# Mutating a Nanobody Against an ANTAR Domain Protein

The target, an ANTAR domain-containing protein from Streptosporangiales: MTVPQERDNLDLAATAQEIADGAQAGSLDHAAAASVAITCATTRDLAHARSVLDGVTPDDVRRAALELFERLSVQDGRGPG

The starting nanobody: EVQLVESGGGLVQPGGSLRLSCAASGFLFEYNFVSWVRQAPGKGLEWIGRIGIGGTTSYNPSLKSLVTISRDNSKNTLYLQMNSLRAEDTATYYCATALLDYTAGTFKLYWGQGTTVTVSS

Backbone model:
Amino acid sequence: MTVPQERDNLDLAATAQEIADGAQAGSLDHAAAASVAITCATTRDLAHARSVLDGVTPDDVRRAALELFERLSVQDGRGPG
Amino acid sequence: EVQLVESGGGLVQPGGSLRLSCAASGFLFEYNFVSWVRQAPGKGLEWIGRIGIGGTTSYNPSLKSLVTISRDNSKNTLYLQMNSLRAEDTATYYCATALLDYTAGTFKLYWGQGTTVTVSS
């Protein structure tokens, strides 16, 4: 059975977690990637995930997390097939 | 009035097992996705796994052989069973859920204060 794109929350969560693991603890890159990973894993779809990310503080983490989230969402939508 | 309270942490020897609990109030687990997350000293946050609506569990692939998530809806309590613990499992463990914040009109993550597990011989 082919899984729809909207079920990719867990895939994005896994990818974002690997990015977070490769980033320095305490860095902006880590905070952003961890926010994406946990948010995607904890929400039922990408629209809810984006809603949660819109509320992240501080603003620099929120912007970095949204940028990463959008980049990962586009890559997932383009999937290697 | 949403609250998540983790418990069950402590000092354990390598190879040991431990079960953590997350008690929730102000919302029902059975209608929400709930995650376990941890943060080891000197490292960042790491997603462990989640339990979804209907009780379906999903795990971080790197951890799935070491942990089991379960839930008791009648007690509104989530559990994390950890086995064969190693020093690298030393961390503060949190549960988290996403709920609609009526004040902001957006979904927000709600977190507990965490419970600390130390694996040391």

The site is mostly helical. The nanobody's framework covers target residues L10, Q17, I38 and A41, with CDR2 also reaching L10 and A41. CDR1 meets target T42 and R44, while CDR3 lies against target T42, H48, S51 and V52. Numbering is sequential along each chain rather than by an antibody scheme.

All complexes here are modeled, and the binding outcomes drawn from them are predictions, not measurements. Each design mutates the best nanobody so far, called the parent.

## Design 1: S58T + A96S + L109D

Problem: S58 in CDR2 rests on target L10. In CDR3, A96 grazes target T42 and L109 packs against T42 and V52. What does S58T + A96S + L109D do?

Solution: The design is far less likely to bind, by the model, and has no reliable pose. Burying a charge in place of leucine is a plausible cause, though the mutations are not separated.

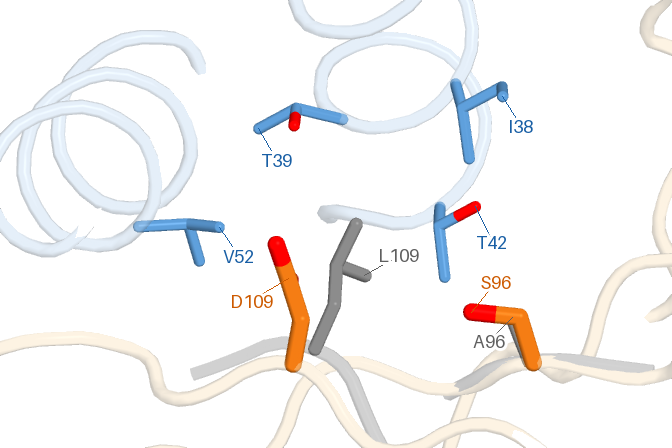
L109D and A96S laid onto the parent's pose, with old side chains gray, new ones orange, and target I38, T39, T42 and V52 blue. In every panel, a dashed line is a polar contact in that particular model; the text goes by what most predictions agree on, which may be fewer bonds.

## Design 2: F33L + R50P + F107I

Problem: F33 lies on target T42 and R44. R50 touches target L10 and hydrogen-bonds to the A41 backbone, and F107 meets target H48 and S51. How does F33L + R50P + F107I fare?

Solution: It is far inferior by the score, and the model cannot place it confidently. Two aromatic rings disappear, and proline cannot supply arginine's hydrogen bond. Any of these losses could matter.

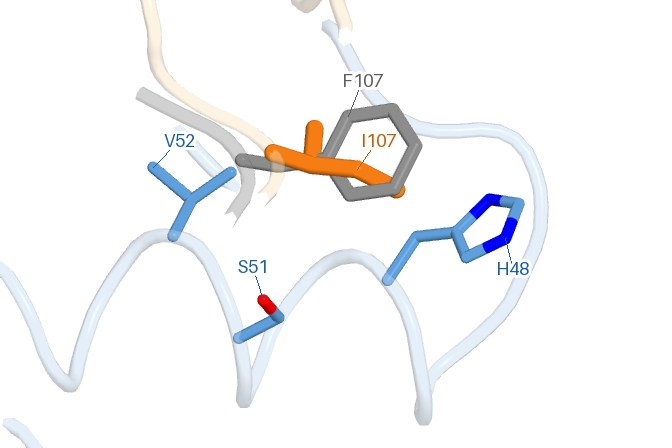
F107I beside target H48, S51 and V52.

## Design 3: S35D

Problem: S35 in CDR1 sits against target T42 and hydrogen-bonds to it. What happens with S35D?

Solution: This single mutation is computed to be strongly unfavorable. No dependable pose emerges. Aspartate probably brings too much bulk or charge into a spot suited to a small hydroxyl.

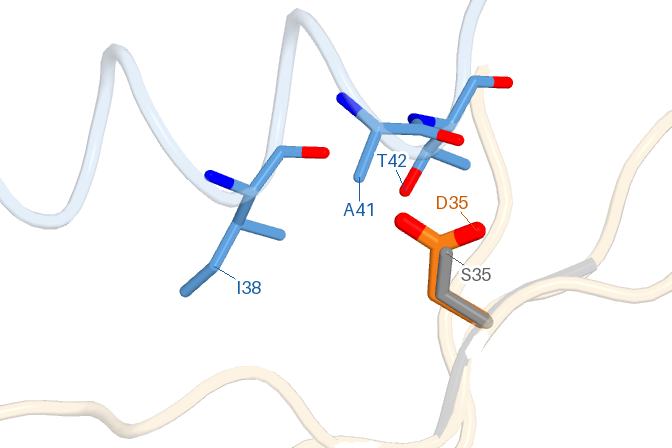
S35D laid onto the parent's pose, near target I38, A41 and T42.

## Design 4: F33Y + Y102D + F107P

Problem: F33 in CDR1 contacts target T42 and R44. In CDR3, Y102 has no lasting partner, while F107 touches target H48 and S51, its backbone hydrogen-bonding to S51. What comes of F33Y + Y102D + F107P?

Solution: The design is predicted to bind more tightly and becomes the parent. Y33 keeps the ring's contacts, P107 lies on target S51 and V52 without the hydrogen bond, and binder L100 now reaches target R44. Tyrosine may suit this polar patch and proline may stiffen CDR3, but no one mutation can take the credit.

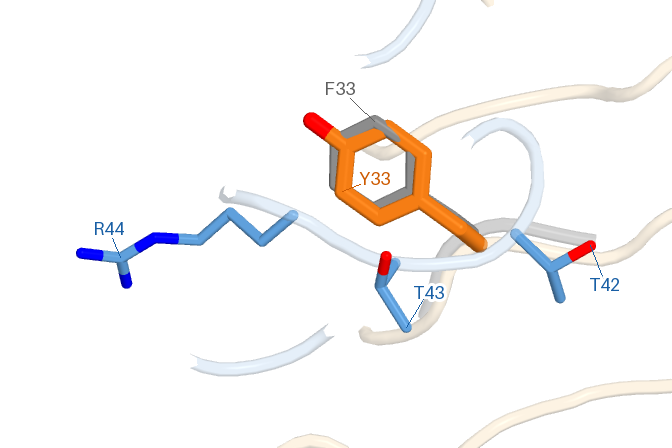
F33Y with target T42, T43 and R44.

## Design 5: S35L + A98E + T106L

Problem: S35 hydrogen-bonds to target T42. In CDR3, A98 skims target T42, T43, H48 and V52, and T106 brushes target G55. How does S35L + A98E + T106L compare?

Solution: By the score, it is far inferior. E98 forms a salt bridge with target R44, but L35 cannot make serine's hydrogen bond, the pose shifts, and framework backbone bonds to target Q17 and H30 vanish. The larger side chains seem to push the nanobody out of place.

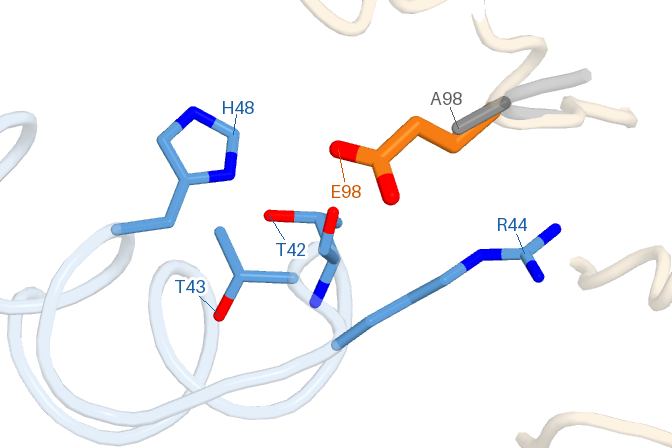
A98E near target T42, T43, R44 and H48, with the parent laid onto the new pose.

## Design 6: Y33A

Problem: Y33 covers target T42 and R44. What is the effect of Y33A?

Solution: Predicted binding is much weaker, with no trustworthy pose. Both phenylalanine and tyrosine pack here, so the missing ring is the likely reason.

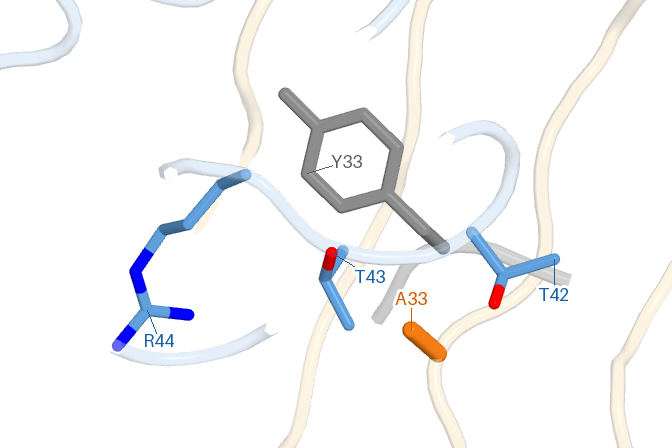
Y33A with target T42, T43 and R44.

## Design 7: S58G

Problem: S58 leans on target L10. What does S58G change?

Solution: By the model, the design is more likely to bind, and it is the new parent. G58 hardly touches L10, but binder W47 gains target A13, binder R50 packs against target A41, and the backbone of binder L99 bonds to target H48. Removing the side chain may let its neighbors settle closer.

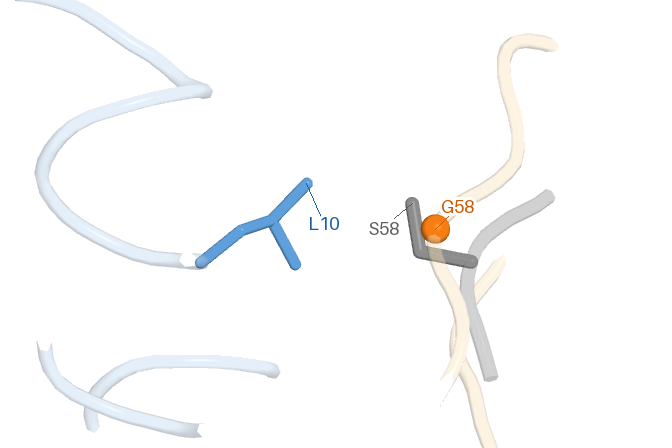
S58G next to target L10.

## Design 8: G58D + A96Q + L100W

Problem: G58 and A96 lightly touch target L10 and T42, respectively, and L100 in CDR3 rests on target R44. What follows from G58D + A96Q + L100W?

Solution: The combination is computed to be highly unfavorable, and its placement is uncertain. All three residues grow, so crowding is a reasonable guess.

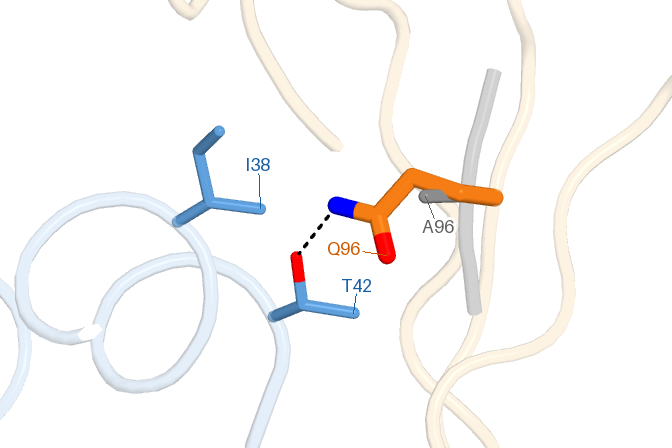
A96Q near target I38 and T42.

## Design 9: L99Y + D102T + L109Y

Problem: The L99 backbone bonds to target H48, D102 has no stable contact, and L109 sits on target T42 and V52. How does CDR3 respond to L99Y + D102T + L109Y?

Solution: The nanobody is predicted to bind far more weakly. Tyrosine may be too large for position 109, but without a reliable pose there are no contacts to confirm this.

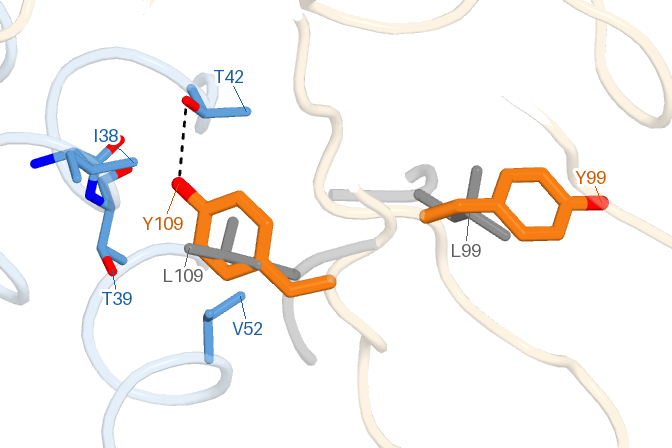
L109Y and L99Y, shown with target I38, T39, T42 and V52.

## Design 10: R50Q + T56R + L100Q

Problem: In CDR2, R50 packs against target L10 and A41 and bonds to the A41 backbone, while T56 hydrogen-bonds to target E6. L100 touches target R44. Where does R50Q + T56R + L100Q land?

Solution: It is far inferior by the score. Q50 and R56 still pack against the old partners but lose their hydrogen bonds, Q100 leaves R44, and binder S35 switches its bond from target T42 to the A41 backbone. The disrupted hydrogen bonding probably contributes.

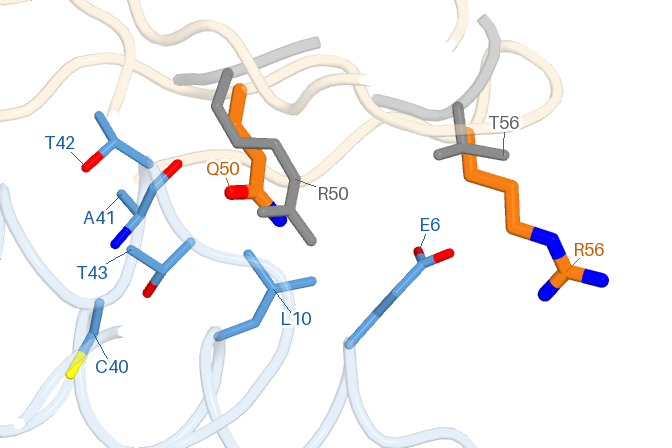
R50Q and T56R with target residues including E6, L10, A41 and T42.

## Design 11: L100D + K108L + L109I

Problem: L100 contacts target R44, K108 grazes target V52, and L109 meets target T42 and V52. What does L100D + K108L + L109I bring?

Solution: The model rates it less likely to bind. D100 makes a salt bridge with R44, L108 has no steady partner, and I109 trades target T42 for T39. An exposed salt bridge often adds little, perhaps too little here to offset the altered packing.

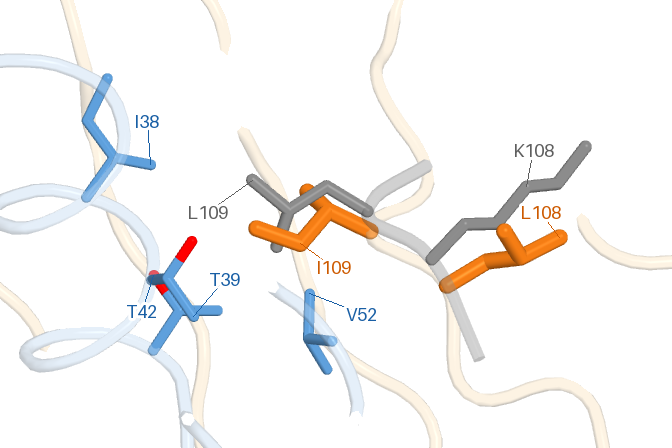
L109I and K108L near target I38, T39, T42 and V52.

## Design 12: S35N + L100E + T106L

Problem: S35 bonds to target T42, L100 lies on target R44, and T106 just reaches target G55. What is the result of S35N + L100E + T106L?

Solution: Much weaker binding is predicted, and the model finds no convincing pose. Asparagine may overfill position 35, in line with aspartate and leucine, although the other mutations could contribute.

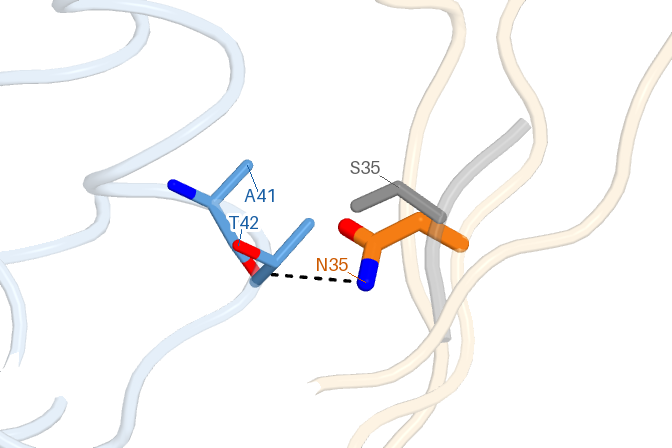
S35N beside target A41 and T42.

## Design 13: G58R + L99D + L100Y

Problem: G58 skims target L10, the L99 backbone bonds to target H48, and L100 meets target R44. How does G58R + L99D + L100Y perform?

Solution: It is computed to be very unfavorable. R58 packs against L10, but D99 and Y100 only brush H48, and binder S35 and W47 lose packing on target T42 and A13, respectively. Arginine may be holding the surfaces apart.

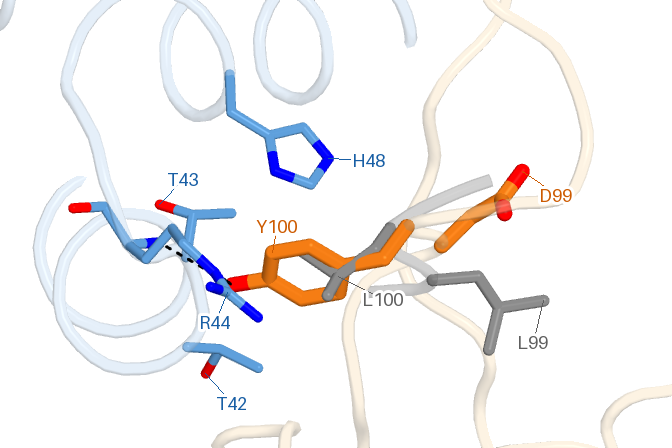
L100Y and L99D with target T42, T43, R44 and H48.

## Design 14: G58S + A98V + D102Y

Problem: G58 is in light contact with target L10, as A98 is with target T42, T43, H48 and V52. D102 has no regular partner. What about G58S + A98V + D102Y?

Solution: This design is inferior by the score. V98 packs against T42, T43 and V52, and S58 returns to L10, but the packing gained by binder W47 and R50 in design 7 disappears. Reversing two inherited mutations may mask valine's own effect.

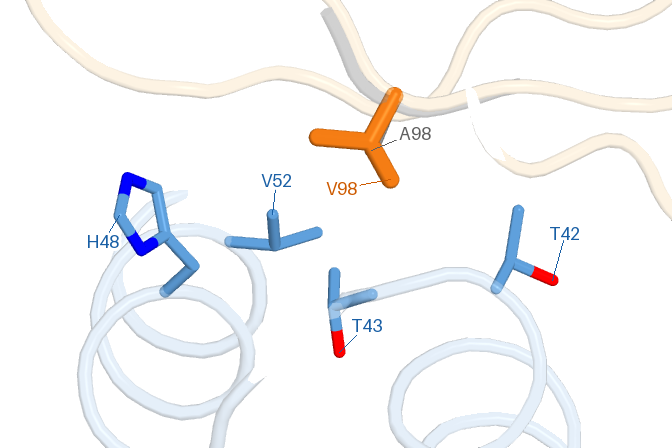
A98V among target T42, T43, H48 and V52.

## Design 15: I53L

Problem: I53 in CDR2 makes no persistent contact with the target. Does I53L matter?

Solution: Predicted binding is about the same, so the parent stays. L53 also has no lasting contact, which likely explains the tolerance. Binder L99 and L100 lose their links to target H48 and R44 at no evident cost.

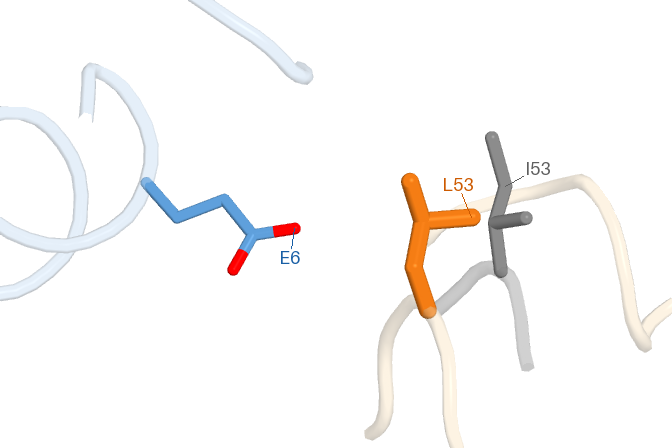
I53L, shown with target E6.

## Design 16: A98V + A104T + K108I

Problem: A98 grazes target T42, T43, H48 and V52, A104 has no stable contact, and K108 brushes target V52. What does A98V + A104T + K108I do?

Solution: The design is superior by the score and takes over as parent. V98 packs against T42, T43 and V52, while T104 and I108 add no contacts. Binder S62 gains a hydrogen bond to target D21, binder P107 moves from target V52 to H48, and binder L99 and L100 lose their contacts. Valine plausibly fills space that alanine leaves empty, though its contribution is not isolated.

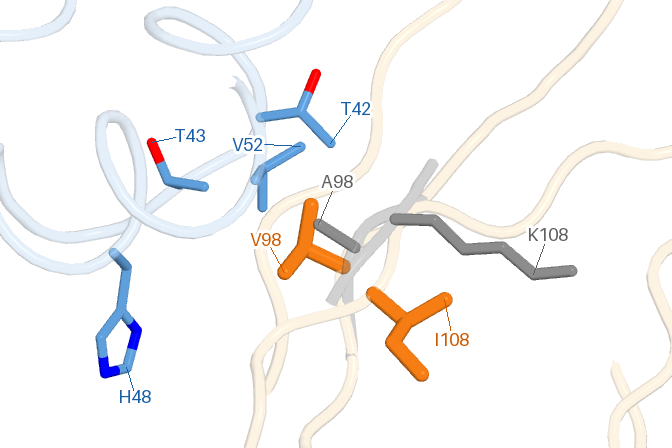
A98V and K108I with target T42, T43, H48 and V52.

## Design 17: G58K

Problem: G58 scarcely touches target L10. How does G58K turn out?

Solution: Binding is far less likely, by the model. K58 packs against L10, but binder R50 loses its bond to the target A41 backbone and binder Y33 loses target T43. A long side chain here again appears to disturb more useful contacts.

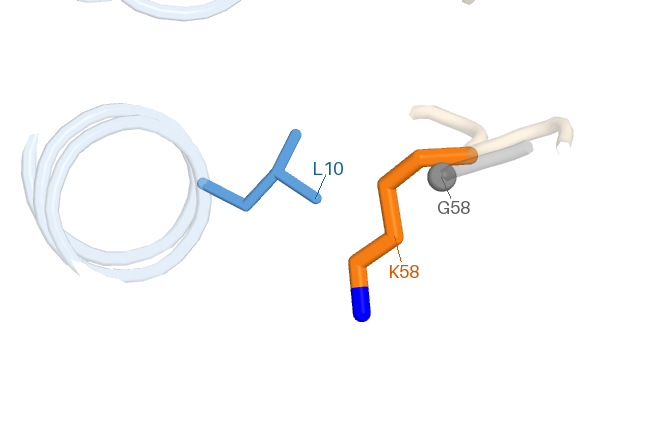
G58K next to target L10.

## Design 18: V98S

Problem: V98 fits against target T42, T43 and V52. What happens with V98S?

Solution: The mutation is computed to be strongly unfavorable. S98 still touches T42 and adds a hydrogen bond to it, but no longer packs against T43 or V52. Nonpolar bulk seems to be worth more here than that bond.

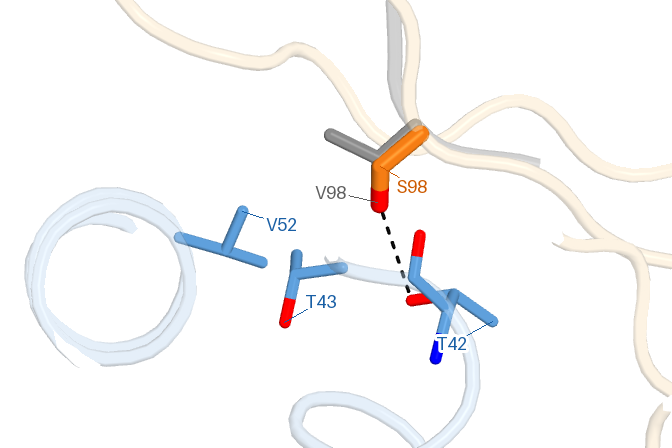
V98S with target T42, T43 and V52.

## The resulting nanobody

Design 16 is the best overall, carrying F33Y + S58G + A98V + Y102D + A104T + F107P + K108I. It is far superior to the start by the score, and its modeled interface is confident.

Its sequence: EVQLVESGGGLVQPGGSLRLSCAASGFLFEYNYVSWVRQAPGKGLEWIGRIGIGGTTGYNPSLKSLVTISRDNSKNTLYLQMNSLRAEDTATYYCATVLLDDTTGTPILYWGQGTTVTVSS

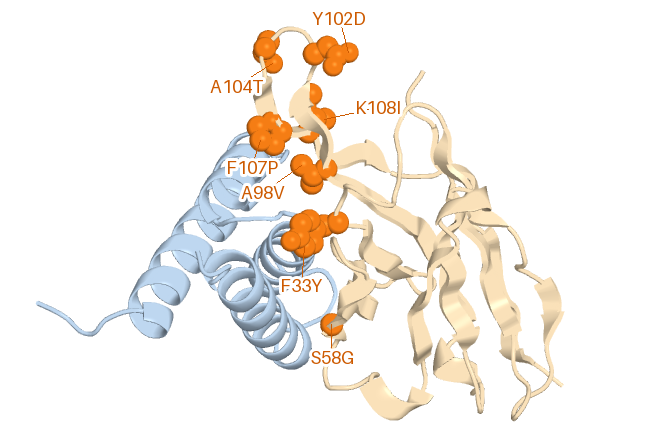
The final complex, with the target pale blue, the nanobody pale orange, and side chains that differ from the start as orange spheres.

## What this target wants

The predictions favor a close fit around target T42: an aromatic ring at binder position 33, a small serine at 35 and a compact, nonpolar valine at 98. They also favor glycine at binder position 58, facing target L10. Single mutations support each of these choices.

In the best model, binder V37, L45, W47 and W111 cover target I38, binder R50 bonds to the target A41 backbone, and binder P107 lies on target H48 and S51. Keeping these and binder L109 looks sensible, though the framework is untested and the others change only in combinations.

The predictions argue against enlarging binder residues 35 or 58, removing the ring at 33, or making 98 polar. They also caution against trading fit for a new polar contact, since both designs that gain a salt bridge to target R44 are predicted to bind more weakly.